Student: The target is a PglD N-terminal domain-containing protein from Colwelliaceae, and the binder is a nanobody.

Target sequence: MPLQPKTLAILGTEDHGKVAAEIAQQNGYEVYFFDAQYPQQKNCGHWQVVGNEQDLMEHGSSYDAIFIALSHNKIRDLKLTQFKKRGFNIATLISKDATVSPYSEIGQGVMIVANACINYGTKIGEGSIINTGANIDHGCTIDAFVHISPGVNLAAEVTVGNYCWIGIGSNLIHQINIGHTVIAGAGAVILNDVPPEVTVVGCPAHIVRRK

Starting nanobody: EVQLVESGGGLVQPGGSLRLSCAASGRTSSVNAYAWYRQAPGKGRELVAGIIEDVLTNYADSVKGRFTISRDNAKNTLYLQMNSLRPEDTAVYYCAAVSSDQPPDFEELDDNISYWGQGTLVTVSS

Here is the predicted structure of the unmutated complex.
């Protein structure tokens, strides 16, 4: 008897969703998208859009897992929480081209993209994104719904609070603590702890906005 | 790679209403936030309203309760419903969009606009 392929429903057709679908396909999923533009939007890259969010909420149990492909951290949390309350299985998607320590801890709803490296003892919280080529050294703690952008480097024992967006190519030195809801601008060089709810930019990074 | 085209501007009497439209085309999958900005004669551009991921909305204090931002996802069209218009609302209104590779927070919009429309004039005068 032929085996049934496992199925993944992805909410959201942003470009991030196409990256998620490619990783899911590498891991043996047959991918189906859900988006508010259905039925006017019927395709997302090489995959089909088969319903809107309400359709997924009503019929999500027919899929082996769900993934939330929304880039806004707090909105991704909101949606993931709603689907978890419905009892749906939430996928974590790890590229086969990522290097992930077997001694790391990875939450549900996480995406780890190609060429990312996750070293010994690092913890990645629920719903977080470790994007292309990011390097996370040993003993780091990435909290929930964090976006680690492409090419970011975290030295050892860095802590990143919930909902942070660490901009592309940023470098964080060892043993610093990044408070929740921080935005680091592209290429930031962060040499000190950062309080919550601020935006930092530059080399060395400095606060340019407070929430 | 994203094109934004505004329409619906014109002359209206004080107390009147207008609905602005902004048709988005191109790689709209690369965008996760939209906004309306306006520029009165001799003044800088200012944020009027923003919408993020079709969920979160924000408004300038001067327009709260009178203006409503919304988006028709099926048509890739952003709207600004403007009610109870005042002479001080006279401005060129611009549609704006933020690329999804930027943090899409309201506090960051001014620094992260990736695409601008050409603008549509609204004149509120008797």
């Amino acid at each position: 008897m032929p085996l049934q392929p496992k199925t993944l429903a992805i909410l959201g057709t942003e470009d991030h969703g196409k990256v998620a679908a490619e990783i899911a396909q590498q891991n043996g999923y047959e991918v189906y998208f859900f988006d508010a533009q259905y039925p006017q939007q019927k395709n997302c890259g090489h995959w089909q859009v088969v319903g809107n969010e309400q359709d997924l909420m009503e019929h999500g149990s027919s899929y082996d897992a769900i993934f939330i492909a929304l880039s806004h951290n707090k909105i991704r949390d909101l949606k993931l929480t709603q689907f978890k309350k419905r009892g749906f299985n939430i996928a974590t998607l790890i590229s086969k081209d990522a290097t992930v320590s077997p001694y790391s801890e990875i939450g549900q709803g996480v995406m780890i993209v190609a060429n990312a490296c996750i070293n010994y003892g690092t913890k990645i919280g629920e719903g977080s994104i470790i994007n292309t080529g990011a390097n996370i050294d040993h003993g780091c703690t990435i909290d929930a719904f964090v976006h680690i952008s492409p090419g970011v480097n975290l030295a050892a024992e860095v802590t990143v609070g919930n909902y942070c967006w660490i901009g592309i190519g940023s470098n964080l030195i060892h043993q610093i603590n990044i408070g929740h809801t921080v935005i680091a601008g592209a290429g930031a060089v962060i040499l000190n702890d950062v309080p919550p709810e601020v935006t930092v930019v530059g080399c060395p990074a400095h606060i340019v906005r407070r929430k | 790679e994203v094109q934004l085209v505004e329409s619906g501007g014109g002359l209206v009497q004080p107390g009147g209403s207008l609905r602005l439209s902004c048709a988005a085309s191109g790689r709209t999958s690369s965008v996760n936030a939209y906004a309306w900005y306006r520029q009165a004669p001799g003044k800088g551009r200012e944020l009027v309203a923003g919408i993020i991921e079709d969920v979160l909305t924000n408004y300038a204090d001067s327009v709260k309760g009178r203006f409503t931002i919304s988006r028709d996802n099926a048509k890739n069209t952003l709207y600004l419903q403007m009610n109870s218009l005042r002479p001080e609302d006279t401005a060129v209104y611009y549609c704006a969009a933020v690329s999804s590779d930027q943090p899409p927070d309201f506090e960051e919009l001014d620094d992260n606009i990736s695409y601008w429309g050409q603008g549509t004039l609204v004149t509120v005068s008797s």

What site does it cover?

Tutor: All the structures and outcomes here are computed, with nothing measured at the bench. The binder's CDR1 meets target D15 and S71, CDR2 lies against target H72 and I75, and the framework reaches target Q37. CDR3 covers a hydrophobic patch at target W165 and I183 and forms salt bridges with target R209 and K211.

Student: With that as the working design, what does the CDR1 swap S30H do?

Tutor: Predicted affinity is lower. Binder S30 grazes target D15, while histidine finds no steady partner. The nanobody shifts, making new contacts through CDR3, but its R27 and S29 lose their salt bridge and hydrogen bonds to target D15.

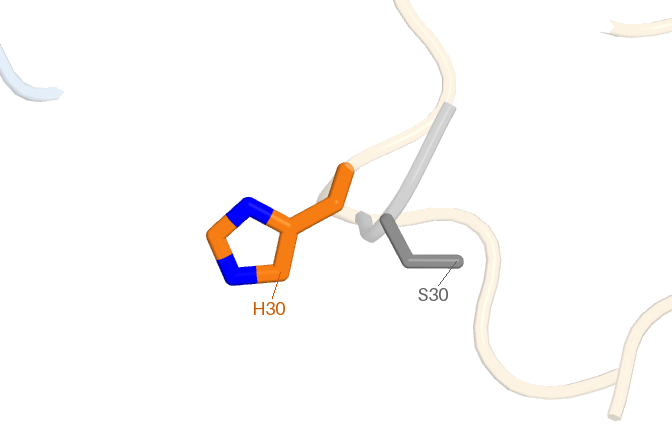
S30H, with the old binder overlaid on the new pose; old side chains are gray, new ones orange and target residues blue, though none is near enough to appear here. The close-ups each come from a single predicted structure, whose polar contacts are dashed; some don't hold up in repeat predictions, and the text doesn't count them.

Student: What about P103I, in CDR3?

Tutor: It is predicted to be severely damaging. The proline rests against target W165 and I183, and the mutant cannot be placed reliably. Isoleucine is also hydrophobic, so its branched bulk may be the difficulty.

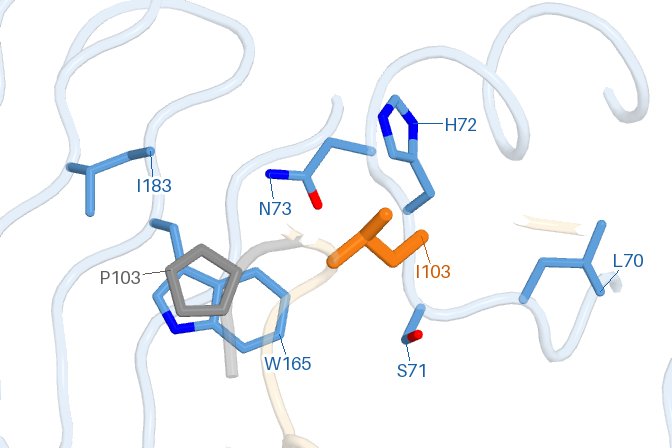
P103I overlaid on the earlier pose, near target H72, W165 and I183.

Student: And E108Q/D111Q?

Tutor: The calculation disfavors the pair. Both binder acids form salt bridges with target R209, and E108 also contacts target I183 and T199. With neutral amides there is no dependable pose. Charge probably matters here, though the two swaps cannot be judged separately.

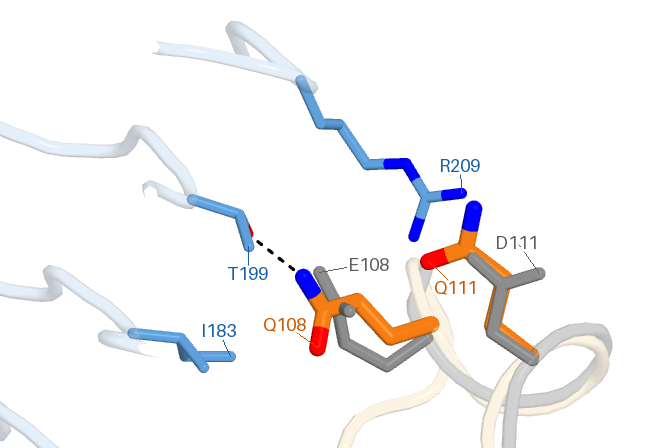
E108Q/D111Q beside target I183, T199 and R209.

Student: How does Q102V fare?

Tutor: It is predicted to be neutral, so the working design is still the starting one. Glutamine and valine both only brush target W165.

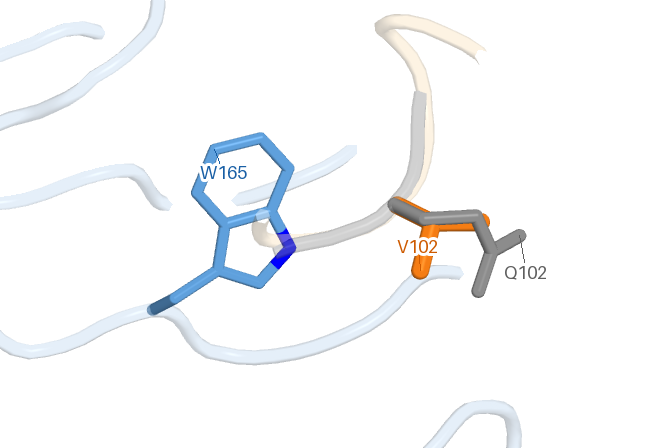
Q102V beside target W165.

Student: What happens with S29I?

Tutor: Predicted affinity is higher, and this becomes the working design. Serine's hydrogen bonds to target D15 give way to a glancing contact, and binder R27 loses its salt bridge there. Elsewhere, binder R71 gains a salt bridge with target E14, and binder D54 a hydrogen bond to target Q37, though it also nears the like-charged target D35. The benefit may come from this rearrangement, since isoleucine itself touches so little.

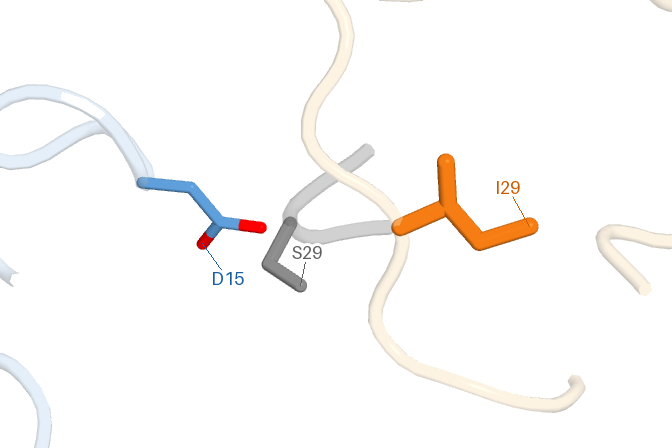
S29I near target D15, with the old binder overlaid on the new pose.

Student: What about D54E/V55Y, in CDR2?

Tutor: The pair is predicted to be beneficial, and both swaps carry forward. Valine leans only on target I75, whereas tyrosine lies against target L70, I75 and K79 and hydrogen-bonds to target E53. An aromatic ring with a polar tip suits such a mixed surface. Binder E54 keeps the hydrogen bond to target Q37 and adds packing there, while remaining near target D35. Either swap, or both, could supply the gain.

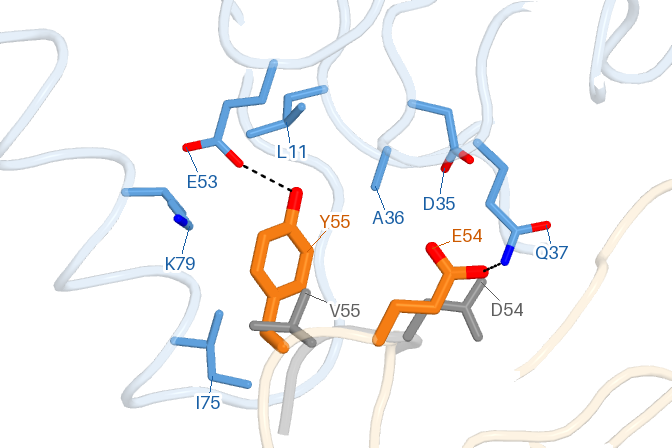
D54E/V55Y among target D35, Q37, E53, I75 and K79.

Student: And Q102G?

Tutor: The calculation favors it, so it joins the working design. Glycine, like glutamine, scarcely meets target W165, while binder N73 in the framework gains packing against target Q41. The local contacts do not explain the result; perhaps glycine lets the loop settle more easily.

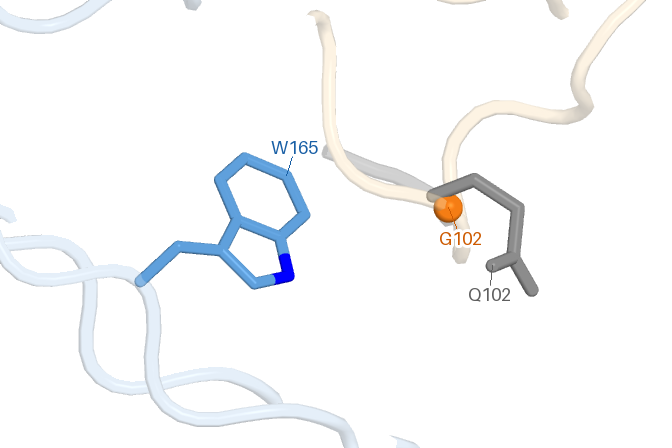
Q102G beside target W165.

Student: What does N32S/E107M do?

Tutor: Predicted affinity is much lower. Binder N32 hydrogen-bonds to target S71, which the shorter serine hardly reaches. Binder E107 skims target R209 and K211, and methionine has no lasting contact. Other losses include the salt bridge from binder D105 to target K211. Both the missing hydrogen bond and the missing charge could contribute.

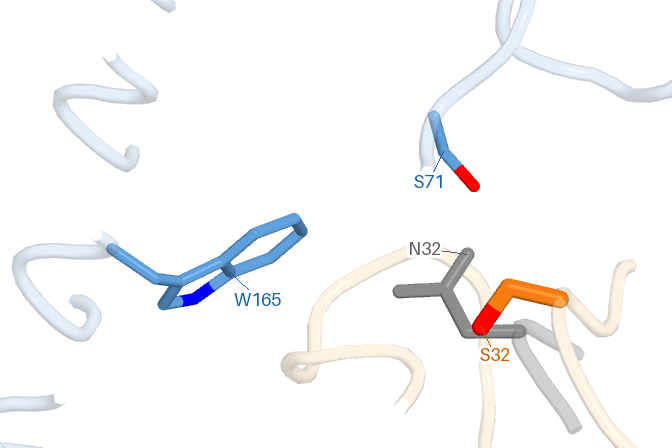
The N32S swap, with target S71 and W165.

Student: How about S30H/Y55V?

Tutor: This mutant is strongly disfavored by the calculation. In the working design, binder S30 hydrogen-bonds to target D15 and binder Y55 covers the patch around target I75. With both replaced, no convincing pose emerges. S30H is already unfavorable alone in the starting design, so the loss cannot be pinned on removing tyrosine.

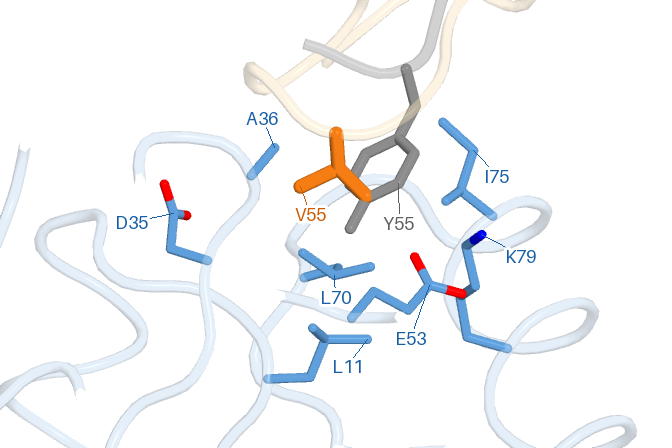
The Y55V swap, with target E53, L70, I75 and K79.

Student: What is the effect of E54V?

Tutor: It is predicted to be tolerated, without a gain, and E54 stays. Valine removes a negative charge near target D35 but gives up most of the packing on target Q37, so the effects may cancel. Contact with target Q41 passes from binder N73 to binder A74.

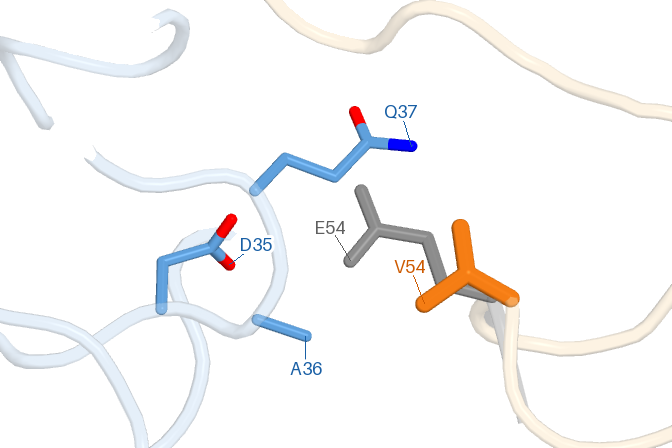
E54V near target D35, A36 and Q37.

Student: And E54N/P103A?

Tutor: Predicted affinity is about the same, and neither swap is kept. Asparagine sheds the charge but only grazes target Q37. Alanine sits against target W165 and I183 as proline does, suggesting that a small nonpolar side chain can stand in for the ring.

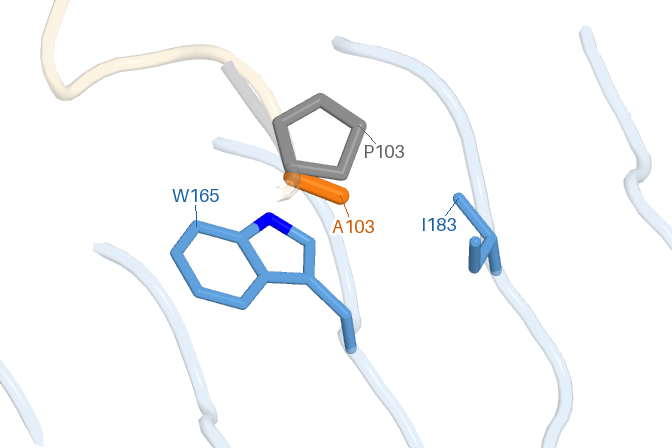
The P103A swap, with target W165 and I183.

Student: What about G102Y?

Tutor: It is predicted to be highly deleterious. Where glycine makes almost no contact, tyrosine presses on target W165 and I183 and hydrogen-bonds to target R209. But the nanobody moves, and its S30, I52 and Y55 lose their respective contacts with target D15, H72 and I75. Making room for the ring seems to cost more in the other loops than it earns locally.

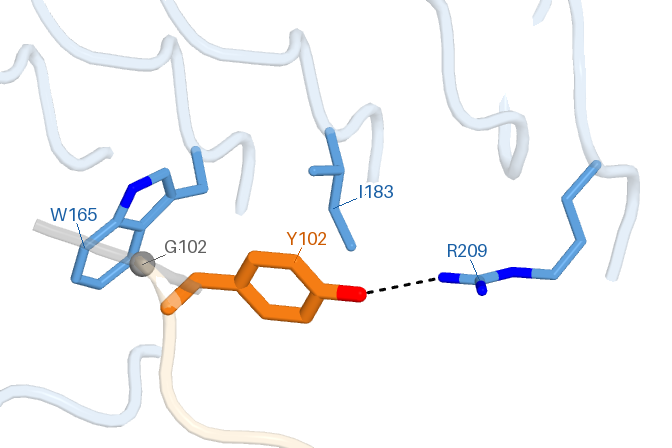
G102Y with target W165, I183 and R209.

Student: How does P103D fare?

Tutor: Predicted affinity is far lower. Proline's fit against target W165 and I183 gives way to an uncertain pose. A likely reason is the cost of stripping water from a carboxylate to set it on a hydrophobic surface.

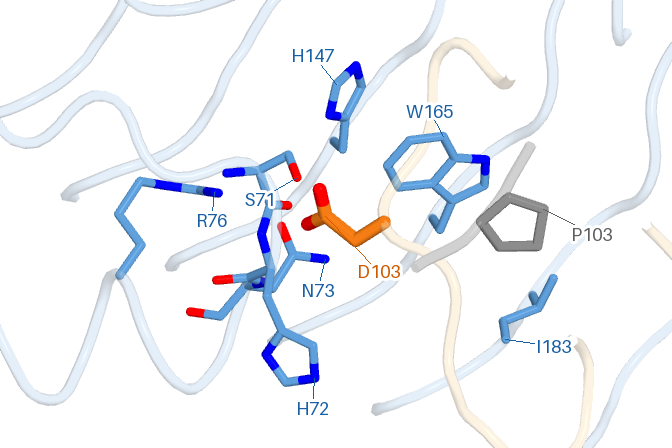
P103D overlaid on the earlier pose, near target H72, R76, W165 and I183.

Student: What happens with L56Y, in CDR2?

Tutor: The calculation strongly disfavors it. Leucine nestles against target H72 and I75, while tyrosine keeps only a faint touch on I75. The longer, flat side chain apparently fits this spot poorly.

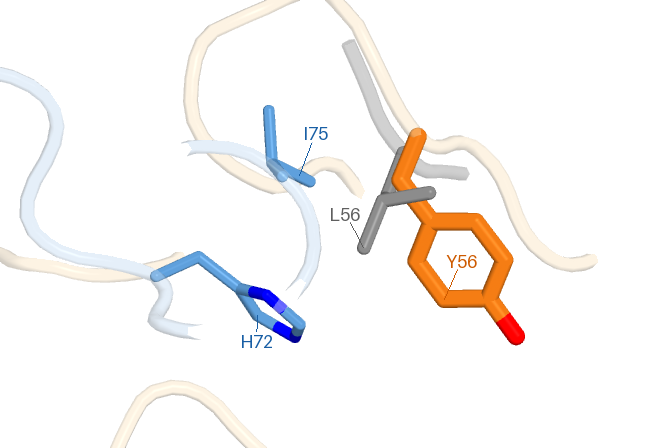
L56Y beside target H72 and I75.

Student: And N32F?

Tutor: It is predicted to be very damaging. Phenylalanine rests on target S71 but cannot make asparagine's hydrogen bond, and binder N73 loses its packing on target Q41. Nonpolar contact seems a poor substitute for that polar link.

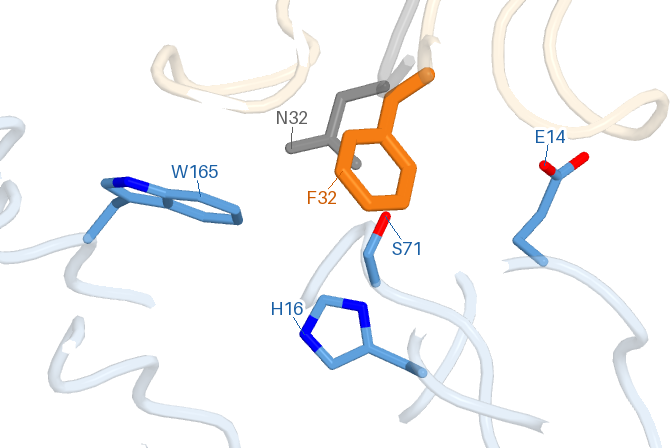
N32F among target E14, H16, S71 and W165.

Student: Which design comes out best overall?

Tutor: The one carrying S29I/D54E/V55Y/Q102G, whose predicted affinity is far higher than the starting design's and whose interface is modelled with confidence.

Final sequence: EVQLVESGGGLVQPGGSLRLSCAASGRTISVNAYAWYRQAPGKGRELVAGIIEEYLTNYADSVKGRFTISRDNAKNTLYLQMNSLRPEDTAVYYCAAVSSDGPPDFEELDDNISYWGQGTLVTVSS

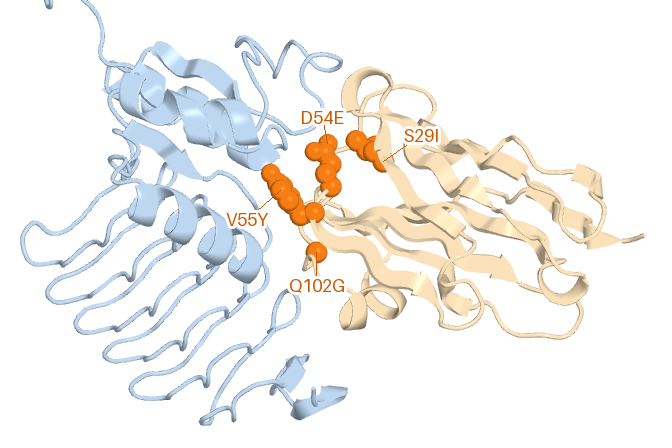
The final complex, with the target pale blue, the binder pale orange and the side chains that differ from the start as orange spheres.

Student: So what does this target want from a binder?

Tutor: In CDR3, the predictions favor compact nonpolar residues against target W165 and I183: proline or probably alanine at binder position 103, beside P104, with glycine at 102. They also favor acids facing target R209 and K211, supplied by binder D105, E108 and D111.

In CDR2, the favored design has tyrosine at 55 and leucine at 56 covering the surface around target I75, while binder E53 hydrogen-bonds to target S71 and H72. Binder position 54 is permissive. In CDR1, the predictions favor isoleucine at 29, apparently indirectly, and the small hydrogen-bonding S30 and N32 facing target D15 and S71.

They argue against histidine at binder position 30, phenylalanine at 32, tyrosine at 56 or 102, branched bulk or an acid at 103, and neutralizing 108 and 111 together. Extra contacts at one residue can come with lower predicted affinity when the rest of the interface is displaced.